# Mutating a nanobody against the sulfur oxidation protein SoxZ

Target, thiosulfate oxidation carrier complex protein SoxZ from Hydrogenimonas (possibly a single domain): MGKKFRAGVKILDKNYKVGDVVKIQTIIIHRMDTGFAKDKSTGKRLPQFYVTNESIYYNDQLICDFELGVSASHNPKIKFPVKITGPGTIKVVFEDNRGNKQEKSIKVTPQ

Starting nanobody: QVQLQESGGGLVQAGGSLRLSCAASGSIDDMDLVGWYRQAPGKQRELVAHSIFDNNIDYADSVKGRFTISRDNAKNTVYLQMNSLKPEDTAVYYCNAITEDEDDGLGEYWGQGTQVTVSS

In silico complex, binder last:
């Protein structure tokens, strides 16, 4: 594992049941440097530094892989739907272009 | 824009308790991340506690079981309850928040700091 970042995952819906489609929200605190900005002190371009992928696993099965571009805002926050198929765990794996990985998980507890 | 104001610091004897408060002003429907950091003289600022989405709460190992981060979203206030205080907890404590900014990104905000001094 490379550098660790502050990150989180949340199920926005409450009191969901098997069969429901819920909204998942993720956040990671990351600079997301595009490669176009310049260092004010040197005038040279800052290198690219961005989250390339957020991979979503439901009970260890990959269900979605978001590919982020360099133009994404810093500290990216993503919302997406997931169908609830039973109790378990949703895991998000964040990956950046420097080989850093960060995992966060949340329990799925349908009513 | 968001401004953060800490209060509740002071002098306390070892074994005592303090409750720090951090009042946020501005547009703060949801503070995605709130946290407390501290800096002792001659040391780097270190994480004490943070709360992401109210469900991802982490503490520094040195304060686990003694400190509790919480928030009251109705009052836009973040708290740090500090119990069983030790001289090693002496530091300036800073409130931190990350929330939506006017450019649809997340902005990071810091308070001015409040001194906590724990006497032996």
């Amino acid at each position: 594992m490379g550098k660790k970042f502050r990150a989180g995952v949340k199920i926005l819906d409450k009191n969901y049941k098997v069969g429901d489609v819920v909204k998942i929200q993720t956040i990671i605190i990351h600079r997301m440097d595009t490669g176009f900005a310049k260092d004010k002190s040197t005038g040279k371009r800052l290198p690219q530094f961005y989250v390339t992928n957020e991979s979503i696993y439901y009970n260890d099965q990959l269900i979605c892989d978001f590919e982020l571009g360099v133009s994404a805002s810093h500290n990216p926050k993503i919302k997406f739907p997931v169908k609830i198929t039973g109790p378990g765990t949703i895991k998000v794996v964040f990956e950046d272009n420097r080989g850093n990985k960060q995992e966060k998980s949340i329990k799925v507890t349908p009513q | 824009q968001v401004q953060l104001q800490e209060s509740g610091g002071g002098l306390v004897q070892a074994g005592g308790s303090l409750r720090l408060s951090c009042a946020a002003s501005g547009s703060i429907d949801d503070m995605d991340l709130v946290g407390w950091y501290r800096q002792a003289p001659g040391k780097q600022r270190e994480l004490v506690a943070h709360s992401i989405f109210d469900n991802n709460i982490d503490y520094a190992d040195s304060v686990k079981g003694r400190f509790t981060i919480s928030r009251d979203n109705a009052k836009n206030t973040v708290y740090l309850q500090m119990n069983s205080l030790k001289p090693e907890d002496t530091a300036v404590y800073y409130c931190n928040a990350i929330t939506e900014d006017e450019d649809d990104g997340l902005g990071e905000y810091w308070g001015q700091g409040t001194q906590v001094t724990v006497s032996s």

The site on SoxZ comprised strand residues A7 to K10, Q25, I27, K77 and K104 to I106, together with loop residues R6, I29 and S73 to N75. It thus mixed basic side chains, hydrophobic patches and accessible backbone. Residues are numbered sequentially along each chain, without an antibody numbering scheme.

All structures and effects on binding were computed, not measured, and may be mistaken. Every mutation was in the nanobody, and each mutant was compared with the baseline, the best design up to that point.

## 1. D54E/D103G

D54E/D103G was about as likely to bind as the starting design, by the model, and was not kept. Neither D54 in CDR2 nor D103 in CDR3 had held a steady contact with SoxZ, which may explain the indifference, although the mutant's own placement was uncertain.

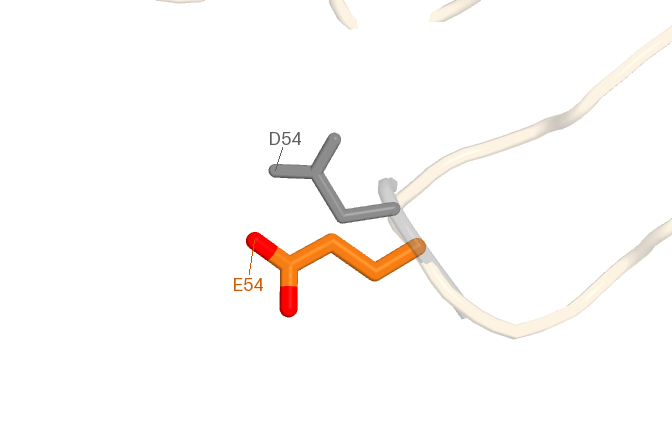
D54E, with no target residue near enough to draw; close-ups show old side chains in gray, new ones in orange and target residues in blue. Throughout, dashed lines are the polar contacts of just the one model drawn; the discussion ignores those that don't recur across predictions.

## 2. I52L/F53Y

The model judged I52L/F53Y less likely to bind. In CDR2, I52 had rested against target R6 and A7, while F53 covered G8 to K10 and Q25 to I27. Shifted branching or an added hydroxyl could have upset this fit, but the mutant could not be placed reliably.

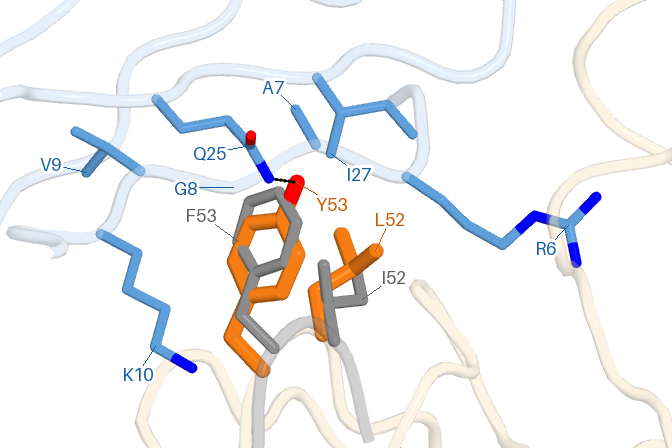
F53Y and I52L beside target R6 to K10, Q25 and I27.

## 3. D32G/D58N

D32G/D58N lowered the predicted likelihood of binding. D32 in CDR1 had touched target I27 and formed a salt bridge with K77, and D58 in CDR2 had paired with target K104. Both charges were removed, along with the whole side chain at 32, and no dependable complex emerged to show which loss mattered.

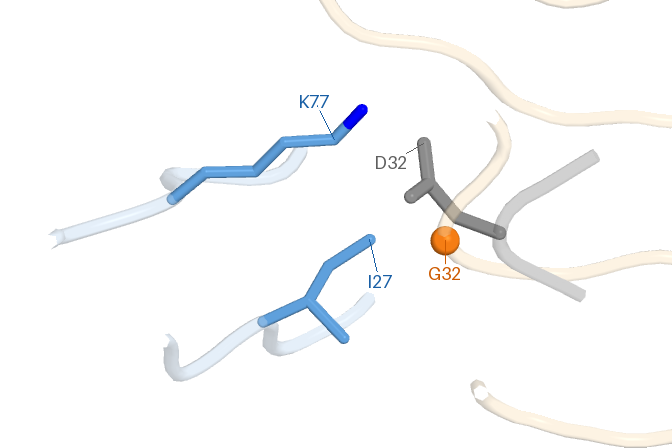
D32G with target I27 and K77.

## 4. N56W/I98W/L106S

N56W/I98W/L106S was less likely to bind, by the model. N56 in CDR2 had only grazed SoxZ. In CDR3, I98 had met target I29, and L106 had lain against I27, N75 and K77. Two bulky rings and the loss of leucine's hydrophobic surface were all plausible causes, and the mutant's position remained unresolved.

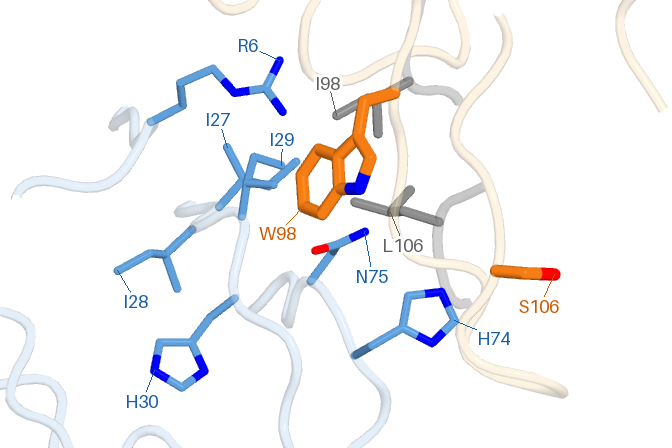
L106S and I98W, overlaid on the baseline pose, near target R6, I27 to H30, H74 and N75.

## 5. N55V/N56Q/I98V

With N55V/N56Q/I98V, the model found binding more likely, and this mutant became the baseline. Position 55 in CDR2 exchanged a hydrogen bond to the target's V9 backbone for hydrophobic contact with target I106. The longer Q56 reached target G8 and hydrogen-bonded to the backbone of V9 and S105, while V98 still met I29. The V9 bond had in effect passed to a neighbor, though no single mutation could be credited.

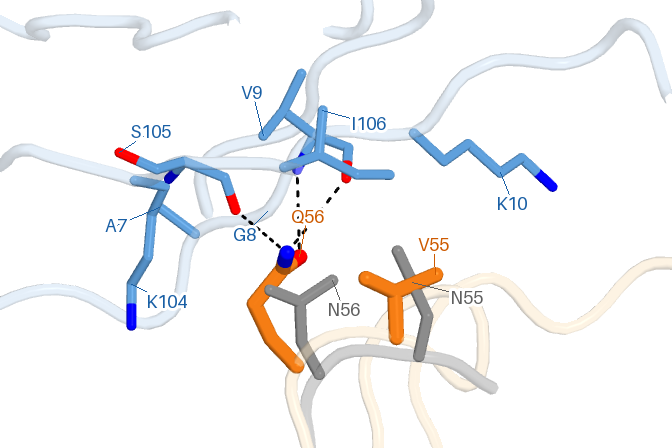
N56Q and N55V with target A7 to K10 and K104 to I106.

## 6. V98M

V98M made binding less likely in the model. Methionine still touched target I29, but nanobody D32 lost its close packing with target K77. The longer side chain may have shifted the adjoining loops, suggesting that a compact residue suited this position.

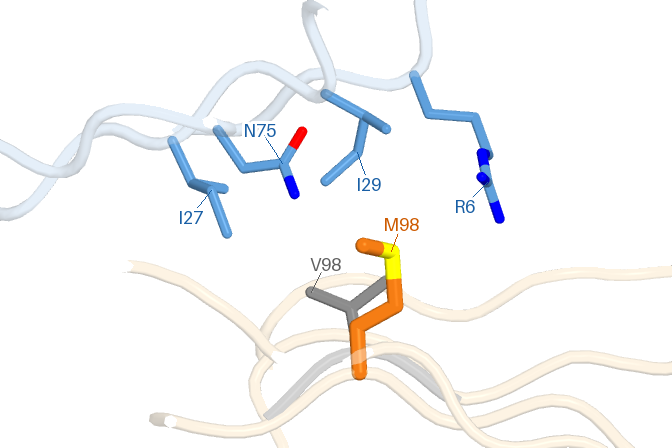
V98M near target R6, I27, I29 and N75.

## 7. L33E/H50D/F53W

L33E/H50D/F53W was predicted to be less likely to bind, and its orientation was uncertain. L33 in CDR1 and H50 in CDR2 had both leaned on target R6. Acids might have complemented that arginine, but partly burying them is costly, and tryptophan also enlarged the ring lying across the target's strands.

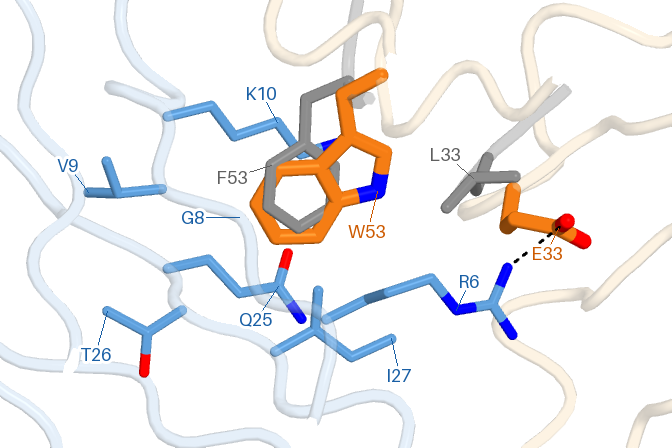
F53W and L33E beside target R6, G8 to K10 and Q25 to I27.

## 8. F53Y/E108A

The modelled chance of binding fell sharply with F53Y/E108A, which had no reliable placement. Alanine could not maintain the salt bridge between E108 in CDR3 and target R6, and tyrosine again added a hydroxyl at the broad strand contact. Either could have been responsible.

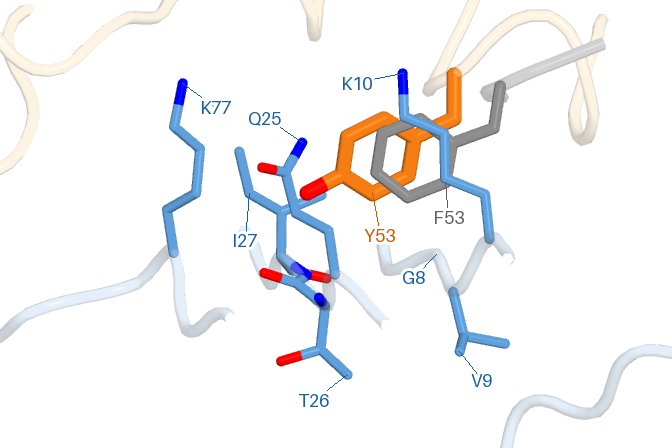
F53Y with target G8 to K10, Q25 to I27 and K77.

## 9. D32L/I52Y/E100K

D32L/I52Y/E100K was far less likely to bind, by the model. D32 and CDR3 residue E100 had both formed salt bridges with target K77. The mutant removed both acids, introduced a potentially repulsive lysine, and put a large ring where I52 had met target R6 and A7. Its binding geometry could not be established.

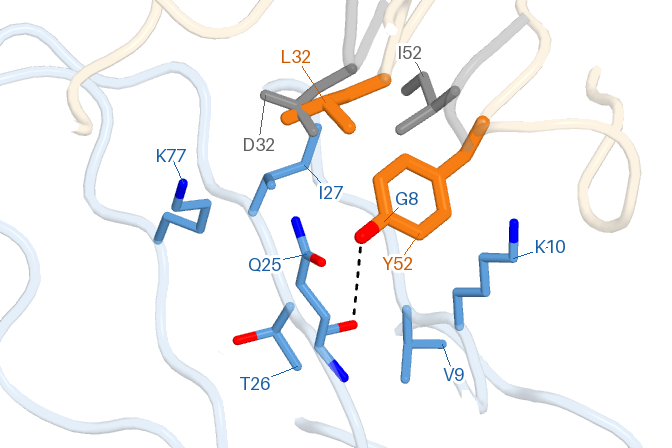
I52Y and D32L near target G8 to K10, Q25 to I27 and K77.

## 10. I52W

I52W alone left the nanobody much less likely to bind in the model, with no trustworthy complex. Isoleucine had fitted against target R6 and A7, where there was probably too little room for an indole. Crowding could also have contributed when tyrosine was tried there.

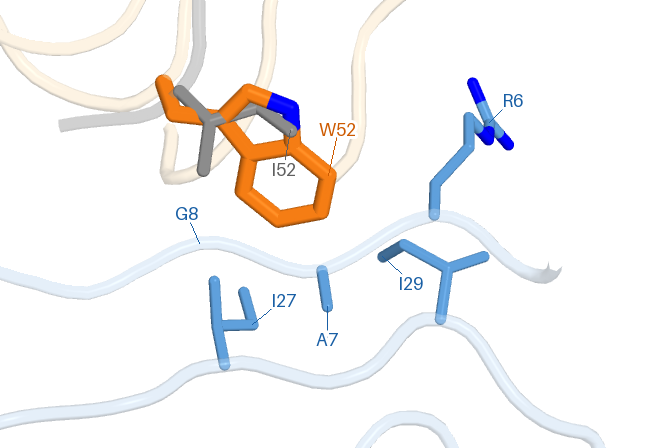
I52W among target R6 to G8, I27 and I29.

## 11. F53L

F53L was more likely to bind, by the model, and was carried forward. Leucine kept phenylalanine's contacts except target T26, and its backbone gained a hydrogen bond to K10. Nanobody V55 also reached K10, and the backbone of nanobody L106 bonded to target H74. The smaller hydrophobe apparently let CDR2 settle closer to the strand.

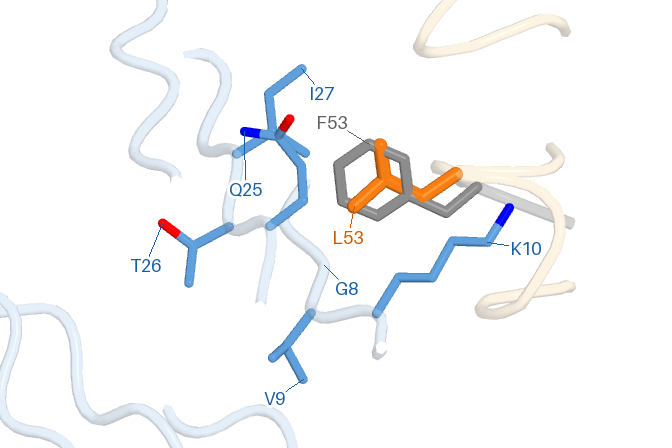
F53L against target G8 to K10 and Q25 to I27.

## 12. L53Y

The model rated L53Y far less likely to bind and could not position it securely. Leucine had fitted across target G8 to K10, Q25 and I27. Since phenylalanine had been accommodated, tyrosine's extra length or polarity was the probable difficulty, as it may have been in the earlier tyrosine 53 mutants.

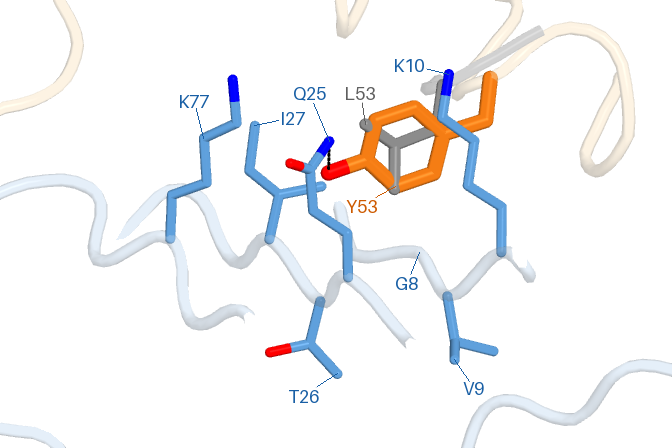
L53Y beside target G8 to K10, Q25 to I27 and K77.

## 13. I52F/L53M/L106M

Binding became much less likely with I52F/L53M/L106M, according to the model. Branched residues had contacted target R6 and A7, the strands, and the region around N75, respectively. All three replacements were hydrophobic, so shape was the likelier problem, though an uncertain placement prevented closer diagnosis.

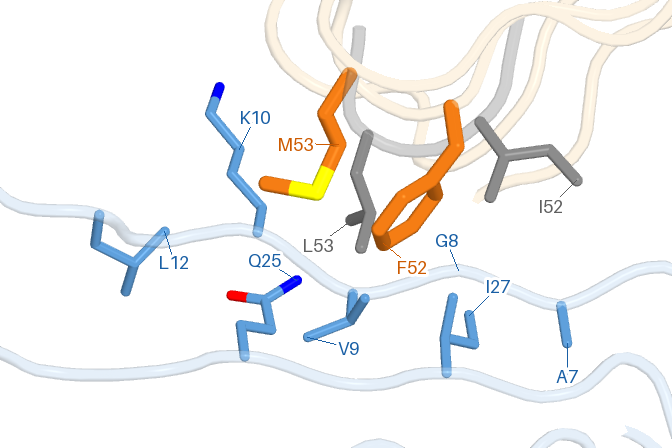
L53M and I52F near target A7 to K10, L12, Q25 and I27.

## 14. D32F/V55M

D32F/V55M raised the predicted likelihood of binding and became the baseline. F32 gave up the salt bridge but lay against target I27 and K77, while nanobody E100 gained closer contact with that lysine. M55 retained target K10 but not I106, and nanobody L53 lost its backbone bond to K10. An aromatic ring can cover both isoleucine and a lysine's hydrocarbon stem, which may have outweighed these losses, but the mutations were not tested separately.

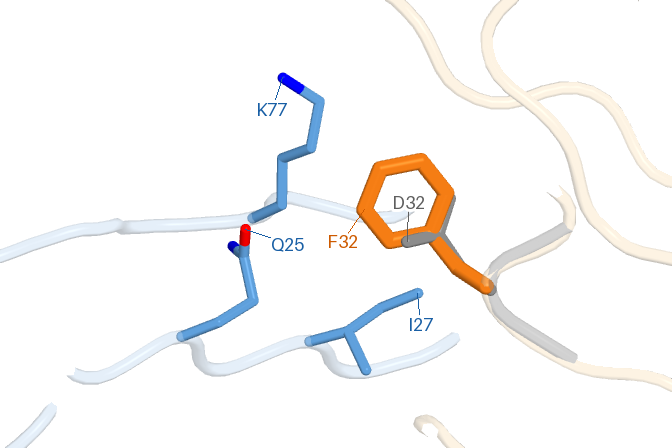
D32F with target Q25, I27 and K77.

## 15. L33V/Q56S

L33V/Q56S was less likely to bind, by the model. V33 kept target I29 but no longer reached R6. S56 lost glutamine's contact with target G8 and its hydrogen bond to the V9 backbone, merely brushing A7 and K104. Both side chains seemed too short.

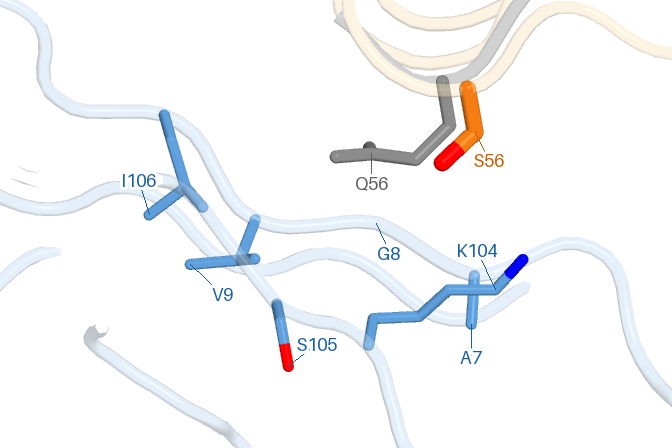
Q56S near target A7 to V9 and K104 to I106.

## 16. M55G/E108N

For M55G/E108N, the model put binding at a far lower likelihood and offered no convincing arrangement. Glycine removed the side chain that had rested on target K10, and neutral asparagine could not replace the salt bridge to target R6.

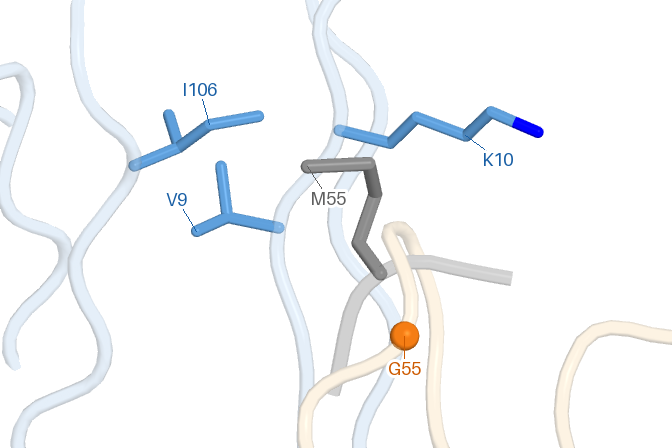
M55G with target V9, K10 and I106.

## 17. L33R/E108Q

L33R/E108Q also proved much less likely to bind in the model, and its placement was doubtful. L33 had touched target R6 and I29, and E108 had paired with R6. Adding a positive charge beside that arginine while removing its acidic partner plausibly produced repulsion.

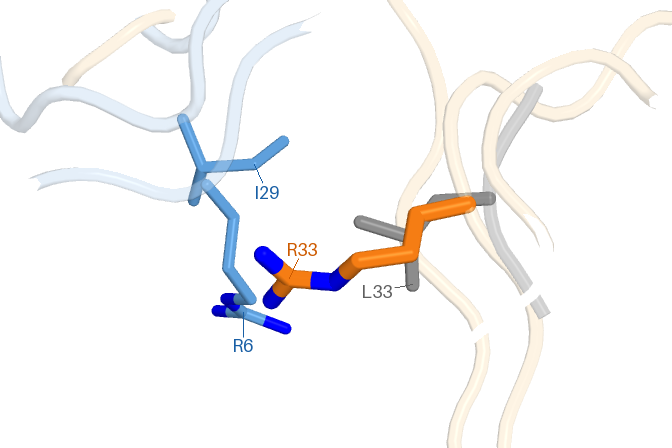
L33R, overlaid on the baseline pose, beside target R6 and I29.

## 18. F32A/L106P

F32A/L106P greatly reduced the computed likelihood of binding, leaving no credible complex. Both original side chains had covered target I27 and K77, and the backbone of nanobody L106 had bonded to target N75. Alanine offers little surface, and proline restricts the backbone and lacks an amide hydrogen, so either could have disrupted this patch.

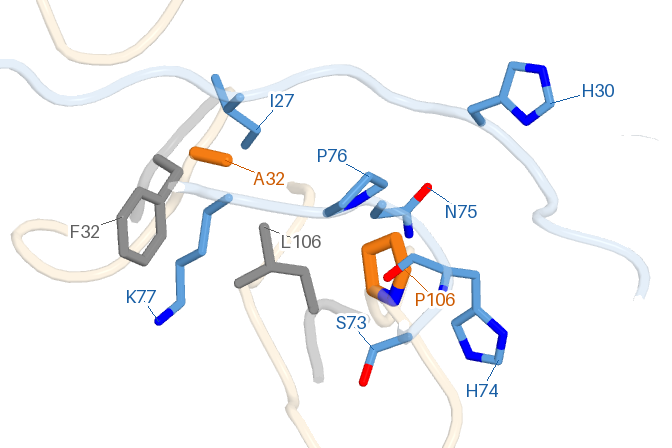
L106P and F32A, overlaid on the baseline pose, near target I27, H30 and S73 to K77.

## 19. D104G/G105D

By the model, D104G/G105D was more likely to bind, and it was retained. Neither CDR3 position had previously made steady contact. The backbone of nanobody G104 now hydrogen-bonded to target K77, nanobody D105 bonded to target S73, and I52 in CDR2 gained target I27. Exchanging glycine and aspartate probably let the loop turn more favorably against SoxZ.

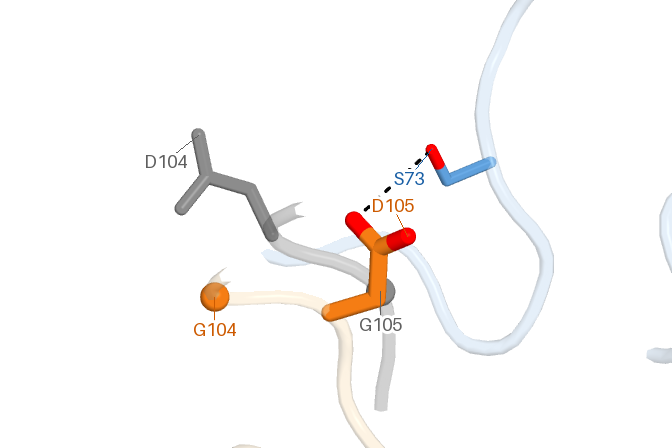
D104G and G105D with target S73.

## The final design and the requirements of SoxZ

The best design carried D32F/F53L/N55M/N56Q/I98V/D104G/G105D. By the model it was far more likely to bind than the starting nanobody, although its interface was predicted with only moderate confidence.

Final nanobody: QVQLQESGGGLVQAGGSLRLSCAASGSIDDMFLVGWYRQAPGKQRELVAHSILDMQIDYADSVKGRFTISRDNAKNTVYLQMNSLKPEDTAVYYCNAVTEDEDGDLGEYWGQGTQVTVSS

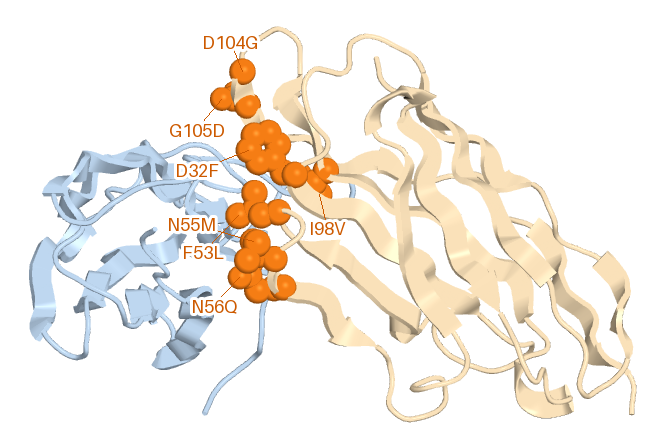
The final complex, with SoxZ in pale blue, the nanobody in pale orange and side chains that differ from the start as orange spheres.

Along the target's strands, the predictions favored branched, moderately sized hydrophobes at nanobody positions 52 and 53, isoleucine and leucine respectively. They also favored a hydrophobic residue at 55 against target K10 and I106, and a glutamine at 56 long enough to reach the V9 backbone. Around target I27 and I29, the preferred design placed F32, L33, a compact V98 and L106, with its G104 and D105 adding hydrogen bonds to target K77 and S73.

Acids appeared most useful at nanobody 108 and 100, opposite target R6 and K77, with nanobody H50 and N96 also engaging R6. Every mutant lacking either acid fared far worse in the model, though always alongside other mutations. The clearest substitutions to avoid, each tested alone, were tryptophan at 52, tyrosine at 53 and methionine at 98. Less directly, the predictions argued against positive charges facing the target's basic residues and against trimming the side chains that reached its surface at 32, 33, 55, 56 and 106.